# Side-chain recognition between a minibinder and a ChsH2 zinc ribbon protein

The target is a ChsH2 rubredoxin-like zinc ribbon domain-containing protein from Sphingomonadaceae.

Target sequence: MTGGDALLQRCRTCGTALYPRREICSRCLSGDLADLDVAGIPATMIALTTLHITHEPSLRPLLPLRIGTAVLADGLKLIAYAAPAVATGDAVLLSVVADPDGMPVMIAAGRPIAATGLADALNEGEEG

Starting binder: MSEEEEELYKRGLAYLLMEMMKNGYKISRKELRKRFREFMKEQGKEELAEEIFQLFLKEMFDN

Predicted complex (target, then binder):
């Protein structure tokens, strides 16, 4: 994942995850924020669906795509791709990967994802 | 529900999820709804936009 495009931050003072990118922690108002560099952020999958179509040409080779809503401990809800083994209700770890266009996106899996690209990450989760 | 309406819902869902992915939750629900109405107008089905949008919110956020 490119460090300049990190999707998440963590407050070093209170430890909360932050999204979208900020200059001041929304929980404790500290300015001591760090990019969250792949650590695998705990969340719960509360909704999951499968897309068989997309308007994004670069994503068509990856269909069908499993996408859902993950909720973090502080209540933050994020849309993320889901690895094959993920089911609604699961405790998951969120990772940031690059989609085929280079856009940072979230993927949820039962374990940390080592891959940096979405296509590879979906295959990595498949071995599960 | 007709086959045409089911297909339209699937297209709408794909549109909405991709808009949220691209905007990283920065987009307000008001702005997302506006973009979705425009998308549905292009599909010739603007009159179904609100119903589909509310179903999307229920399925993805109100569990």
């Amino acid at each position: 994942m490119t460090g300049g495009d990190a999707l998440l931050q963590r407050c070093r003072t209170c430890g909360t995850a932050l999204y979208p990118r900020r200059e001041i922690c929304s929980r404790c108002l500290s300015g001591d924020l760090a990019d969250l560099d792949v650590a695998g952020i705990p969340a719960t999958m509360i909704a999951l669906t499968t897309l068989h179509i997309t308007h994004e040409p670069s994503l068509r080779p990856l269909l069908p795509l499993r996408i859902g809503t993950a909720v973090l401990a502080d209540g933050l809800k994020l849309i993320a791709y889901a690895a094959p083994a993920v089911a609604t209700g699961d405790a998951v770890l969120l990772s940031v990967v690059a989609d085929p266009d280079g856009m940072p996106v979230m993927i949820a899996a039962g374990r940390p994802i080592a891959a940096t690209g979405l296509a590879d990450a979906l295959n990595e989760g498949e071995e599960g | 529900m007709s086959e045409e309406e089911e297909e339209l819902y699937k297209r709408g869902l794909a549109y909405l999820l991709m808009e949220m992915m691209k905007n990283g939750y920065k987009i307000s629900r008001k702005e997302l709804r506006k973009r979705f109405r425009e998308f549905m107008k292009e599909q010739g089905k603007e009159e179904l936009a609100e119903e589909i949008f509310q179903l999307f919110l229920k399925e993805m956020f109100d569990n």

All structures and binding outcomes described here come from computation, and none from measurement.

## 1. K10→D

The replacement K10→D, in the binder's first helix, gives a better predicted binder. The lysine only grazes target I53, whereas the shorter aspartate rests against it. Neighbouring binder residue R11 also gains contact with target H55, including a backbone hydrogen bond, which suggests that this stretch of helix sits more snugly. D10 enters the parent sequence, the best design so far.

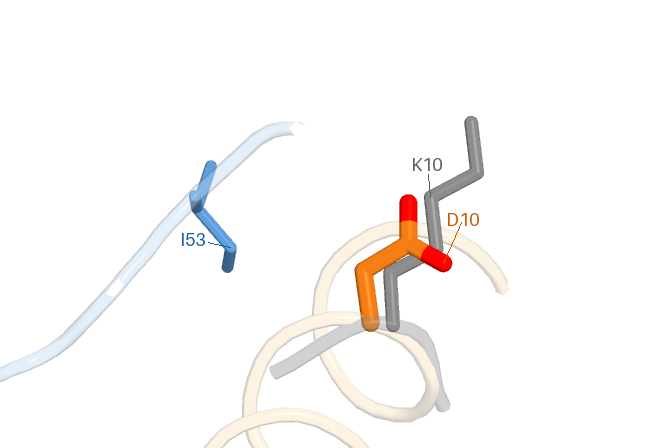
K10→D beside target I53, with the old side chain gray, the new one orange and target residues blue. These views use one predicted model apiece and draw its polar contacts as dashes; only those that persist from model to model count as bonds in the text.

## 2. L17→A and F61→N

Together, L17→A in helix 1 and F61→N in helix 3 are predicted to destabilize the complex severely, leaving no reliable binding pose. In the parent, L17 lies against target L51, I67 and I79, while F61 covers target T69, K77 and I79. Both replacements withdraw nonpolar surface from around I79, and either could be responsible.

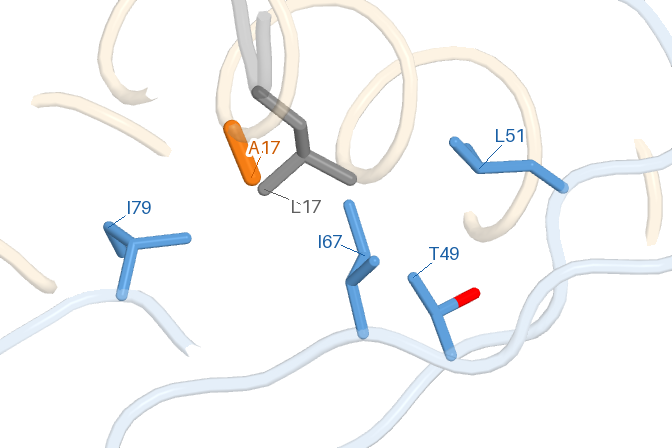
L17→A with target T49, L51, I67 and I79.

## 3. Y25→K and F61→E

The variant carrying Y25→K and F61→E is far less likely to bind, by the model, and cannot be placed with confidence. The binder's loop residue Y25 normally leans on target Y19 and L78, and F61 on the strand bearing K77 and I79. Exchanging both rings for charged groups probably leaves this largely nonpolar surface poorly covered.

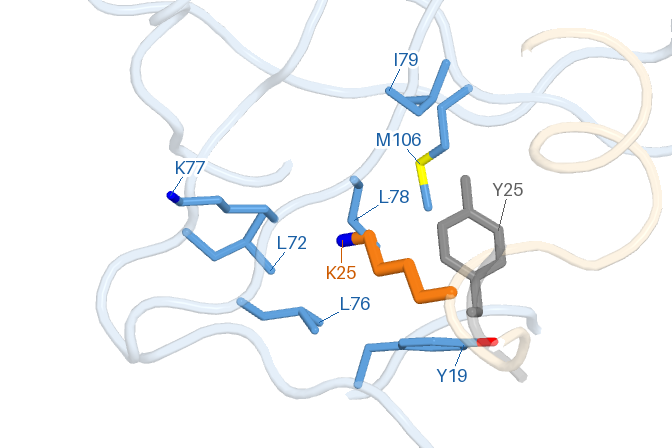
Y25→K, laid onto the parent's pose, with target Y19, L78, I79 and nearby residues.

## 4. G24→E

With G24→E in the loop after helix 1, the modelled interaction gets weaker. Glycine makes no lasting contact, and glutamate reaches target Y19 and P20. However, binder M20, M21 and M60 lose their respective contacts with target I79, I67 and T49. In this parent, a gain at the rim seems to cost packing at the centre, so G24 stays.

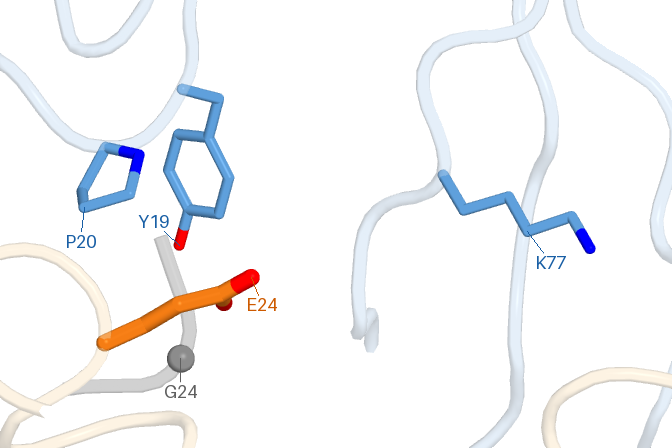
G24→E with target Y19, P20 and K77.

## 5. K22→Y and M60→Q

Combining K22→Y with M60→Q yields a much poorer predicted binder with no dependable pose. The parent's K22, in helix 1, forms a salt bridge with target E56 and touches M103. Its M60, in helix 3, lies over target A47, T49 and G68. Tyrosine cannot supply the charge and glutamine is more polar than methionine, so both are plausible liabilities.

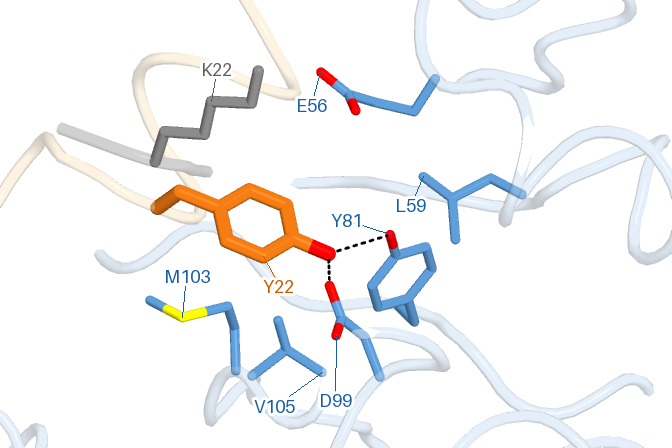
K22→Y with target E56, M103 and surrounding residues.

## 6. M21→F and M60→L

The pair M21→F and M60→L underperforms badly in silico, and its position on the target is uncertain. Binder M21, in helix 1, normally fits among target I67, I79, A80, Y81 and V105. Both replacements remain hydrophobic, so shape is the likelier problem: a rigid ring at 21 or a branched chain at 60 may not fit where flexible methionine does.

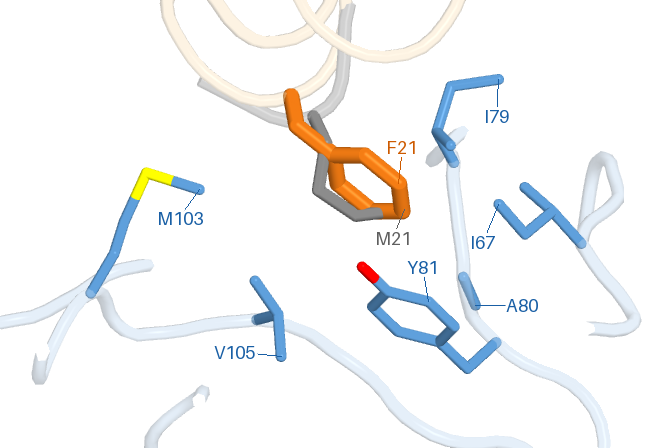
M21→F with target I67, I79, A80, Y81, M103 and V105.

## 7. R11→N and M60→F

R11→N and M60→F together are predicted to stabilize the complex greatly. Binder F60 keeps methionine's contacts and its backbone hydrogen bond to target T69, and also spreads over L48 and T69. A flat ring plausibly suits the shallow surface around target A47 and G68.

In helix 1, N11 gives up arginine's contacts with target I53 and H55 and hydrogen-bonds to the backbone of H52. Binder E7 now touches H52, and D10 bonds to both H52 and T49, although L13, A14 and L17 shed contacts with target L51 or I53. The credit cannot be divided, and both replacements are carried forward.

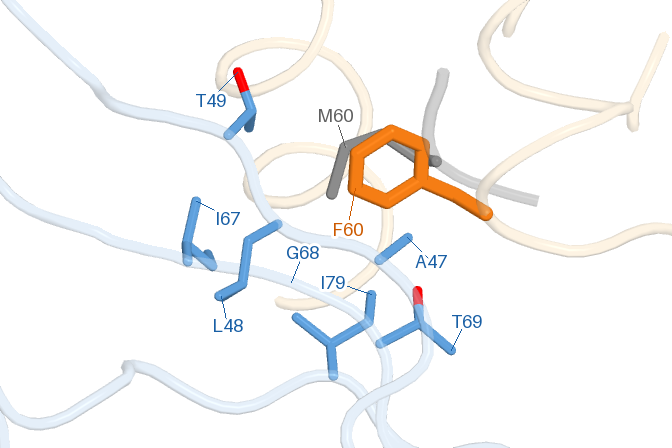
M60→F with target A47, L48, T49, I67, G68, T69 and I79.

## 8. G24→E and K26→R

A variant with G24→E and K26→R outperforms the parent in silico. Like the glycine it replaces, E24 only brushes target Y19 and P20. R26, in the same loop, settles against target P20, which lysine hardly reached, and hydrogen-bonds to the backbone of R21. Binder N11 adds a bond to the backbone of target I53, and K22 meets M103.

These contacts point to arginine, especially as G24→E alone was unfavourable, but that test used a different parent. Both replacements are kept.

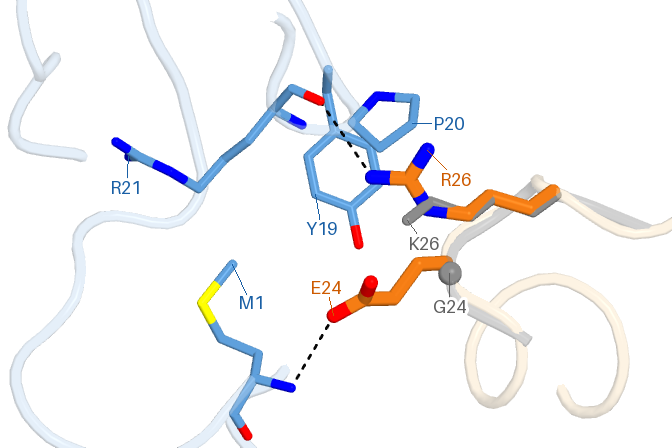
K26→R and G24→E with target M1, Y19, P20 and R21.

## 9. N11→R and F60→L

When N11→R accompanies F60→L, the modelled interaction gets much weaker and no convincing pose emerges. The variant removes both the asparagine that bonds to the backbone of target H52 and I53 and the ring that covers A47 through T49. Earlier parents docked with R11, whereas neither variant with L60 docks reliably, which casts suspicion on leucine without isolating it.

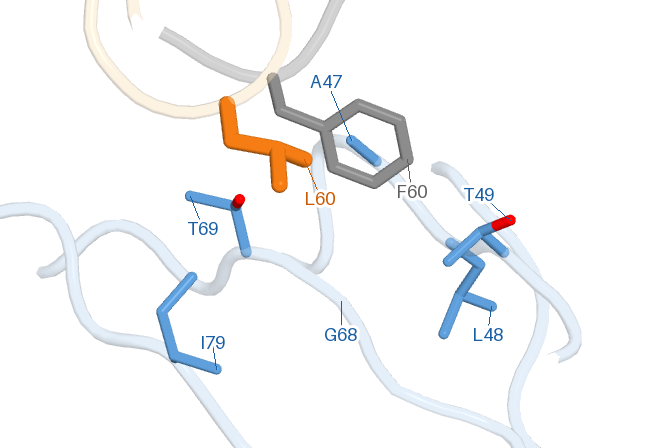
F60→L with target A47, L48, T49, G68, T69 and I79.

## 10. N23→R and Q43→N

N23→R in helix 1 and Q43→N in helix 2 leave predicted binding essentially unchanged. Neither residue at 23 engages the target steadily, and both amides at 43 merely skim target H55. Binder D10 gains a hydrogen bond to target T49, to no evident benefit. These positions appear peripheral, and the parent sequence stands.

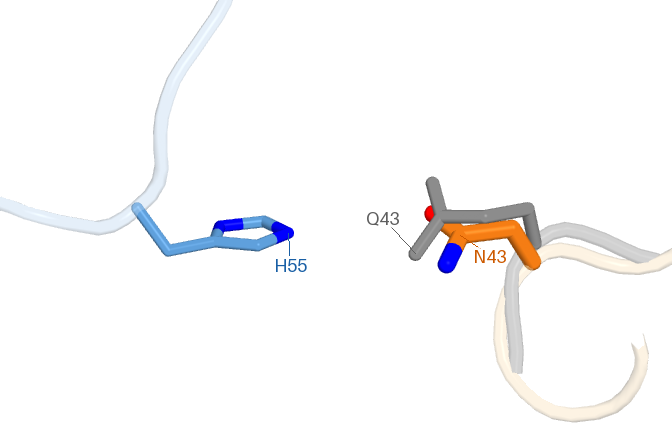
Q43→N beside target H55.

## 11. N11→M and D62→E

The model finds binding far less likely with N11→M and D62→E. Methionine lacks the amide that bonds to the backbone of target H52 and I53, and it finds no steady partner. Binder E7 and D10 also lose hold of H52, despite some new contacts elsewhere. Position 62, in the binder's tail, remains at the fringe of target K77, so the dismantled H52 network is the likelier cause.

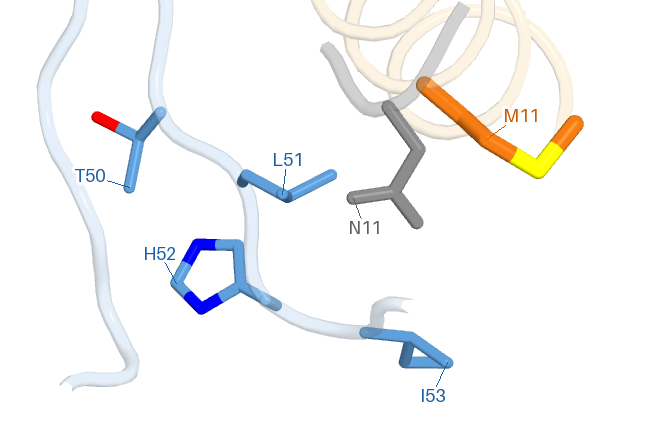
N11→M with target T50, L51, H52 and I53.

## 12. A14→P

The single replacement A14→P is predicted to destabilize the complex markedly. Alanine touches target L51, and proline extends this to T49 and T50. Yet binder D10 loses its hydrogen bonds to target T49 and H52, and E7 leaves H52. Proline cannot donate a helical backbone hydrogen bond, so it probably distorts helix 1 at a cost that extra contacts do not repay.

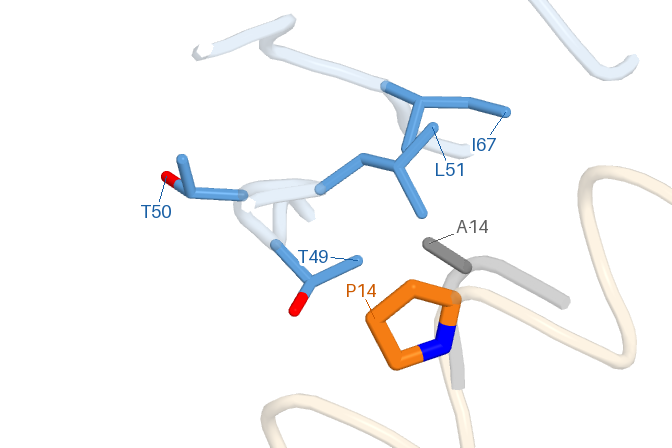
A14→P with target T49, T50, L51 and I67.

## 13. D10→E and L13→E

D10→E with L13→E, both in helix 1, makes a substantially poorer predicted binder. The longer E10 keeps the backbone hydrogen bond to target T49 but loses H52, while E13 sets a charge against T49 where leucine lay. Binder K22 gains a salt bridge with target D99, but E19 comes close to the like-charged target E56, and M18 and Y25 lose nonpolar contacts. The helix appears to shift unfavourably.

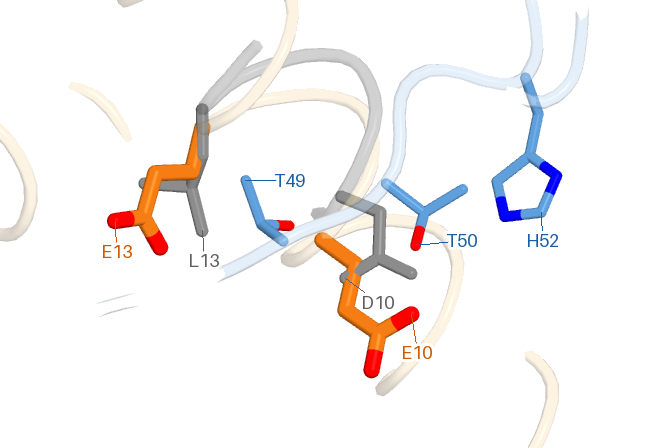
D10→E and L13→E with target T49, T50 and H52.

## 14. L17→H and F60→Y

In silico, the variant with L17→H and F60→Y underperforms by a wide margin. Binder H17 keeps leucine's contacts with target I67, G68 and I79 and adds a hydrogen bond to T69. Y60 moves from target A47, L48, T49 and G68 to T69 and I79, losing its backbone bond to T69. The new bond evidently does not compensate, perhaps because both replacements bring polar groups into a nonpolar area.

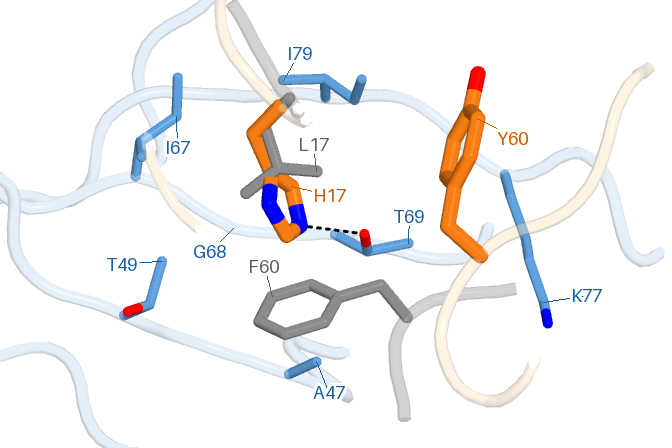
F60→Y and L17→H with target A47, T49, I67, G68, T69, K77 and I79.

## 15. E7→A and E24→L

With E7→A in helix 1 and E24→L in the loop, the design is less likely to bind, by the model. Binder A7 still touches target H52, and L24 stays as marginal to target Y19 and P20 as glutamate was. The contacts do not explain the decline.

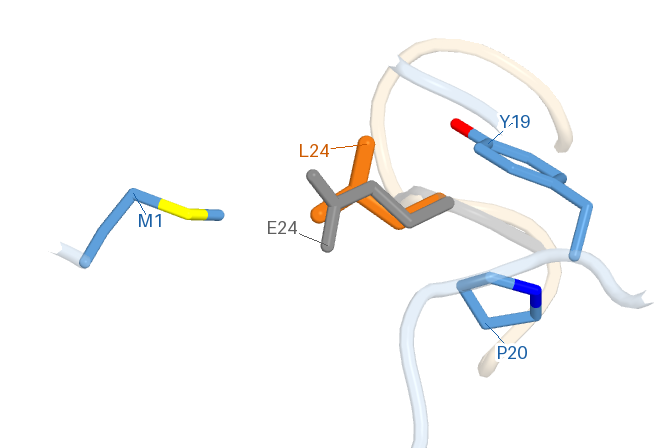
E24→L with target M1, Y19 and P20.

## 16. K22→L and F60→Y

The modelled interaction becomes far weaker with K22→L and F60→Y. Binder L22 touches target E56 but cannot form the salt bridge, and it loses M103. Y60 retains only target A47, while binder D10 lets go of H52. Both variants with Y60 disturb the contacts that phenylalanine makes, suggesting that the hydroxyl fits poorly, though each carries another replacement.

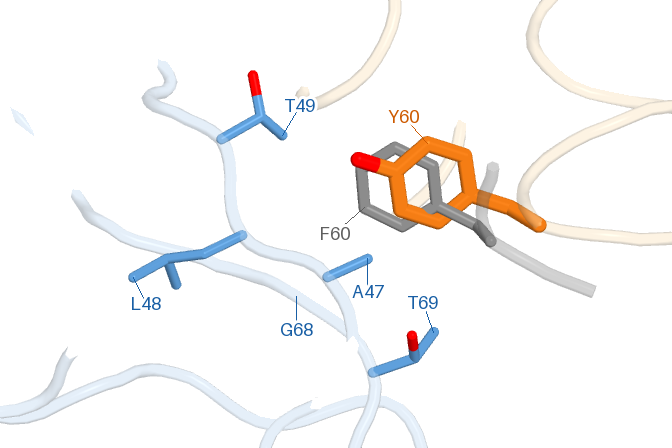
F60→Y with target A47, L48, T49, G68 and T69.

## The resulting design

The best design is variant 8, which carries K10→D, R11→N, G24→E, K26→R and M60→F. It is a far better predicted binder than the starting sequence, and its interface is modelled with confidence.

Final binder: MSEEEEELYDNGLAYLLMEMMKNEYRISRKELRKRFREFMKEQGKEELAEEIFQLFLKEFFDN

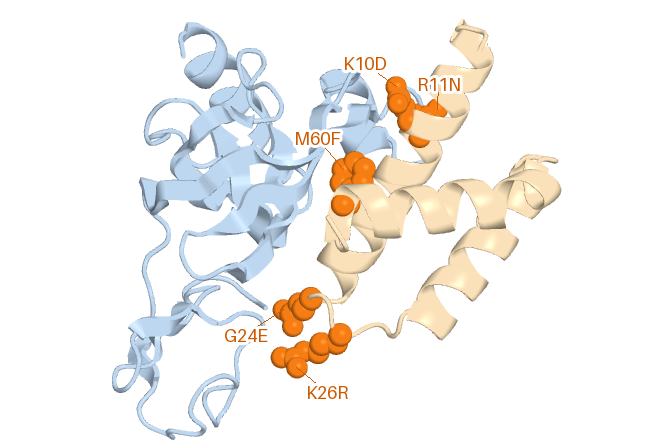
The final complex, with the target pale blue, the binder pale orange and side chains that differ from the start as orange spheres.

## What the target asks of a binder

The predictions favor nonpolar coverage of the target's strands: binder L17 against I67, G68 and I79, flexible M21 among I79, Y81 and V105, and Y25 against Y19, L78 and I79. They favor phenylalanine at 60, over target A47 through T49 and G68, with the binder backbone at 60 and 61 bonding to target T69 and K77.

Around this core, they favor well-placed polar groups. Short D10 and N11 engage the target's H52 loop, positive K22 pairs with target E56, and R26 reaches the backbone of target R21. Binder positions 23 and 43 appear tolerant, while the effect of E24 seems to depend on its context.

The predictions argue most directly against proline at 14. With less certainty, because the replacements came in pairs, they disfavor polar or charged substitutes at 13, 17, 25 and 61, alanine at 17, phenylalanine at 21, and leucine, glutamine or tyrosine at 60. They also disfavor giving up the charge at 22 or the hydrogen bonds around target H52.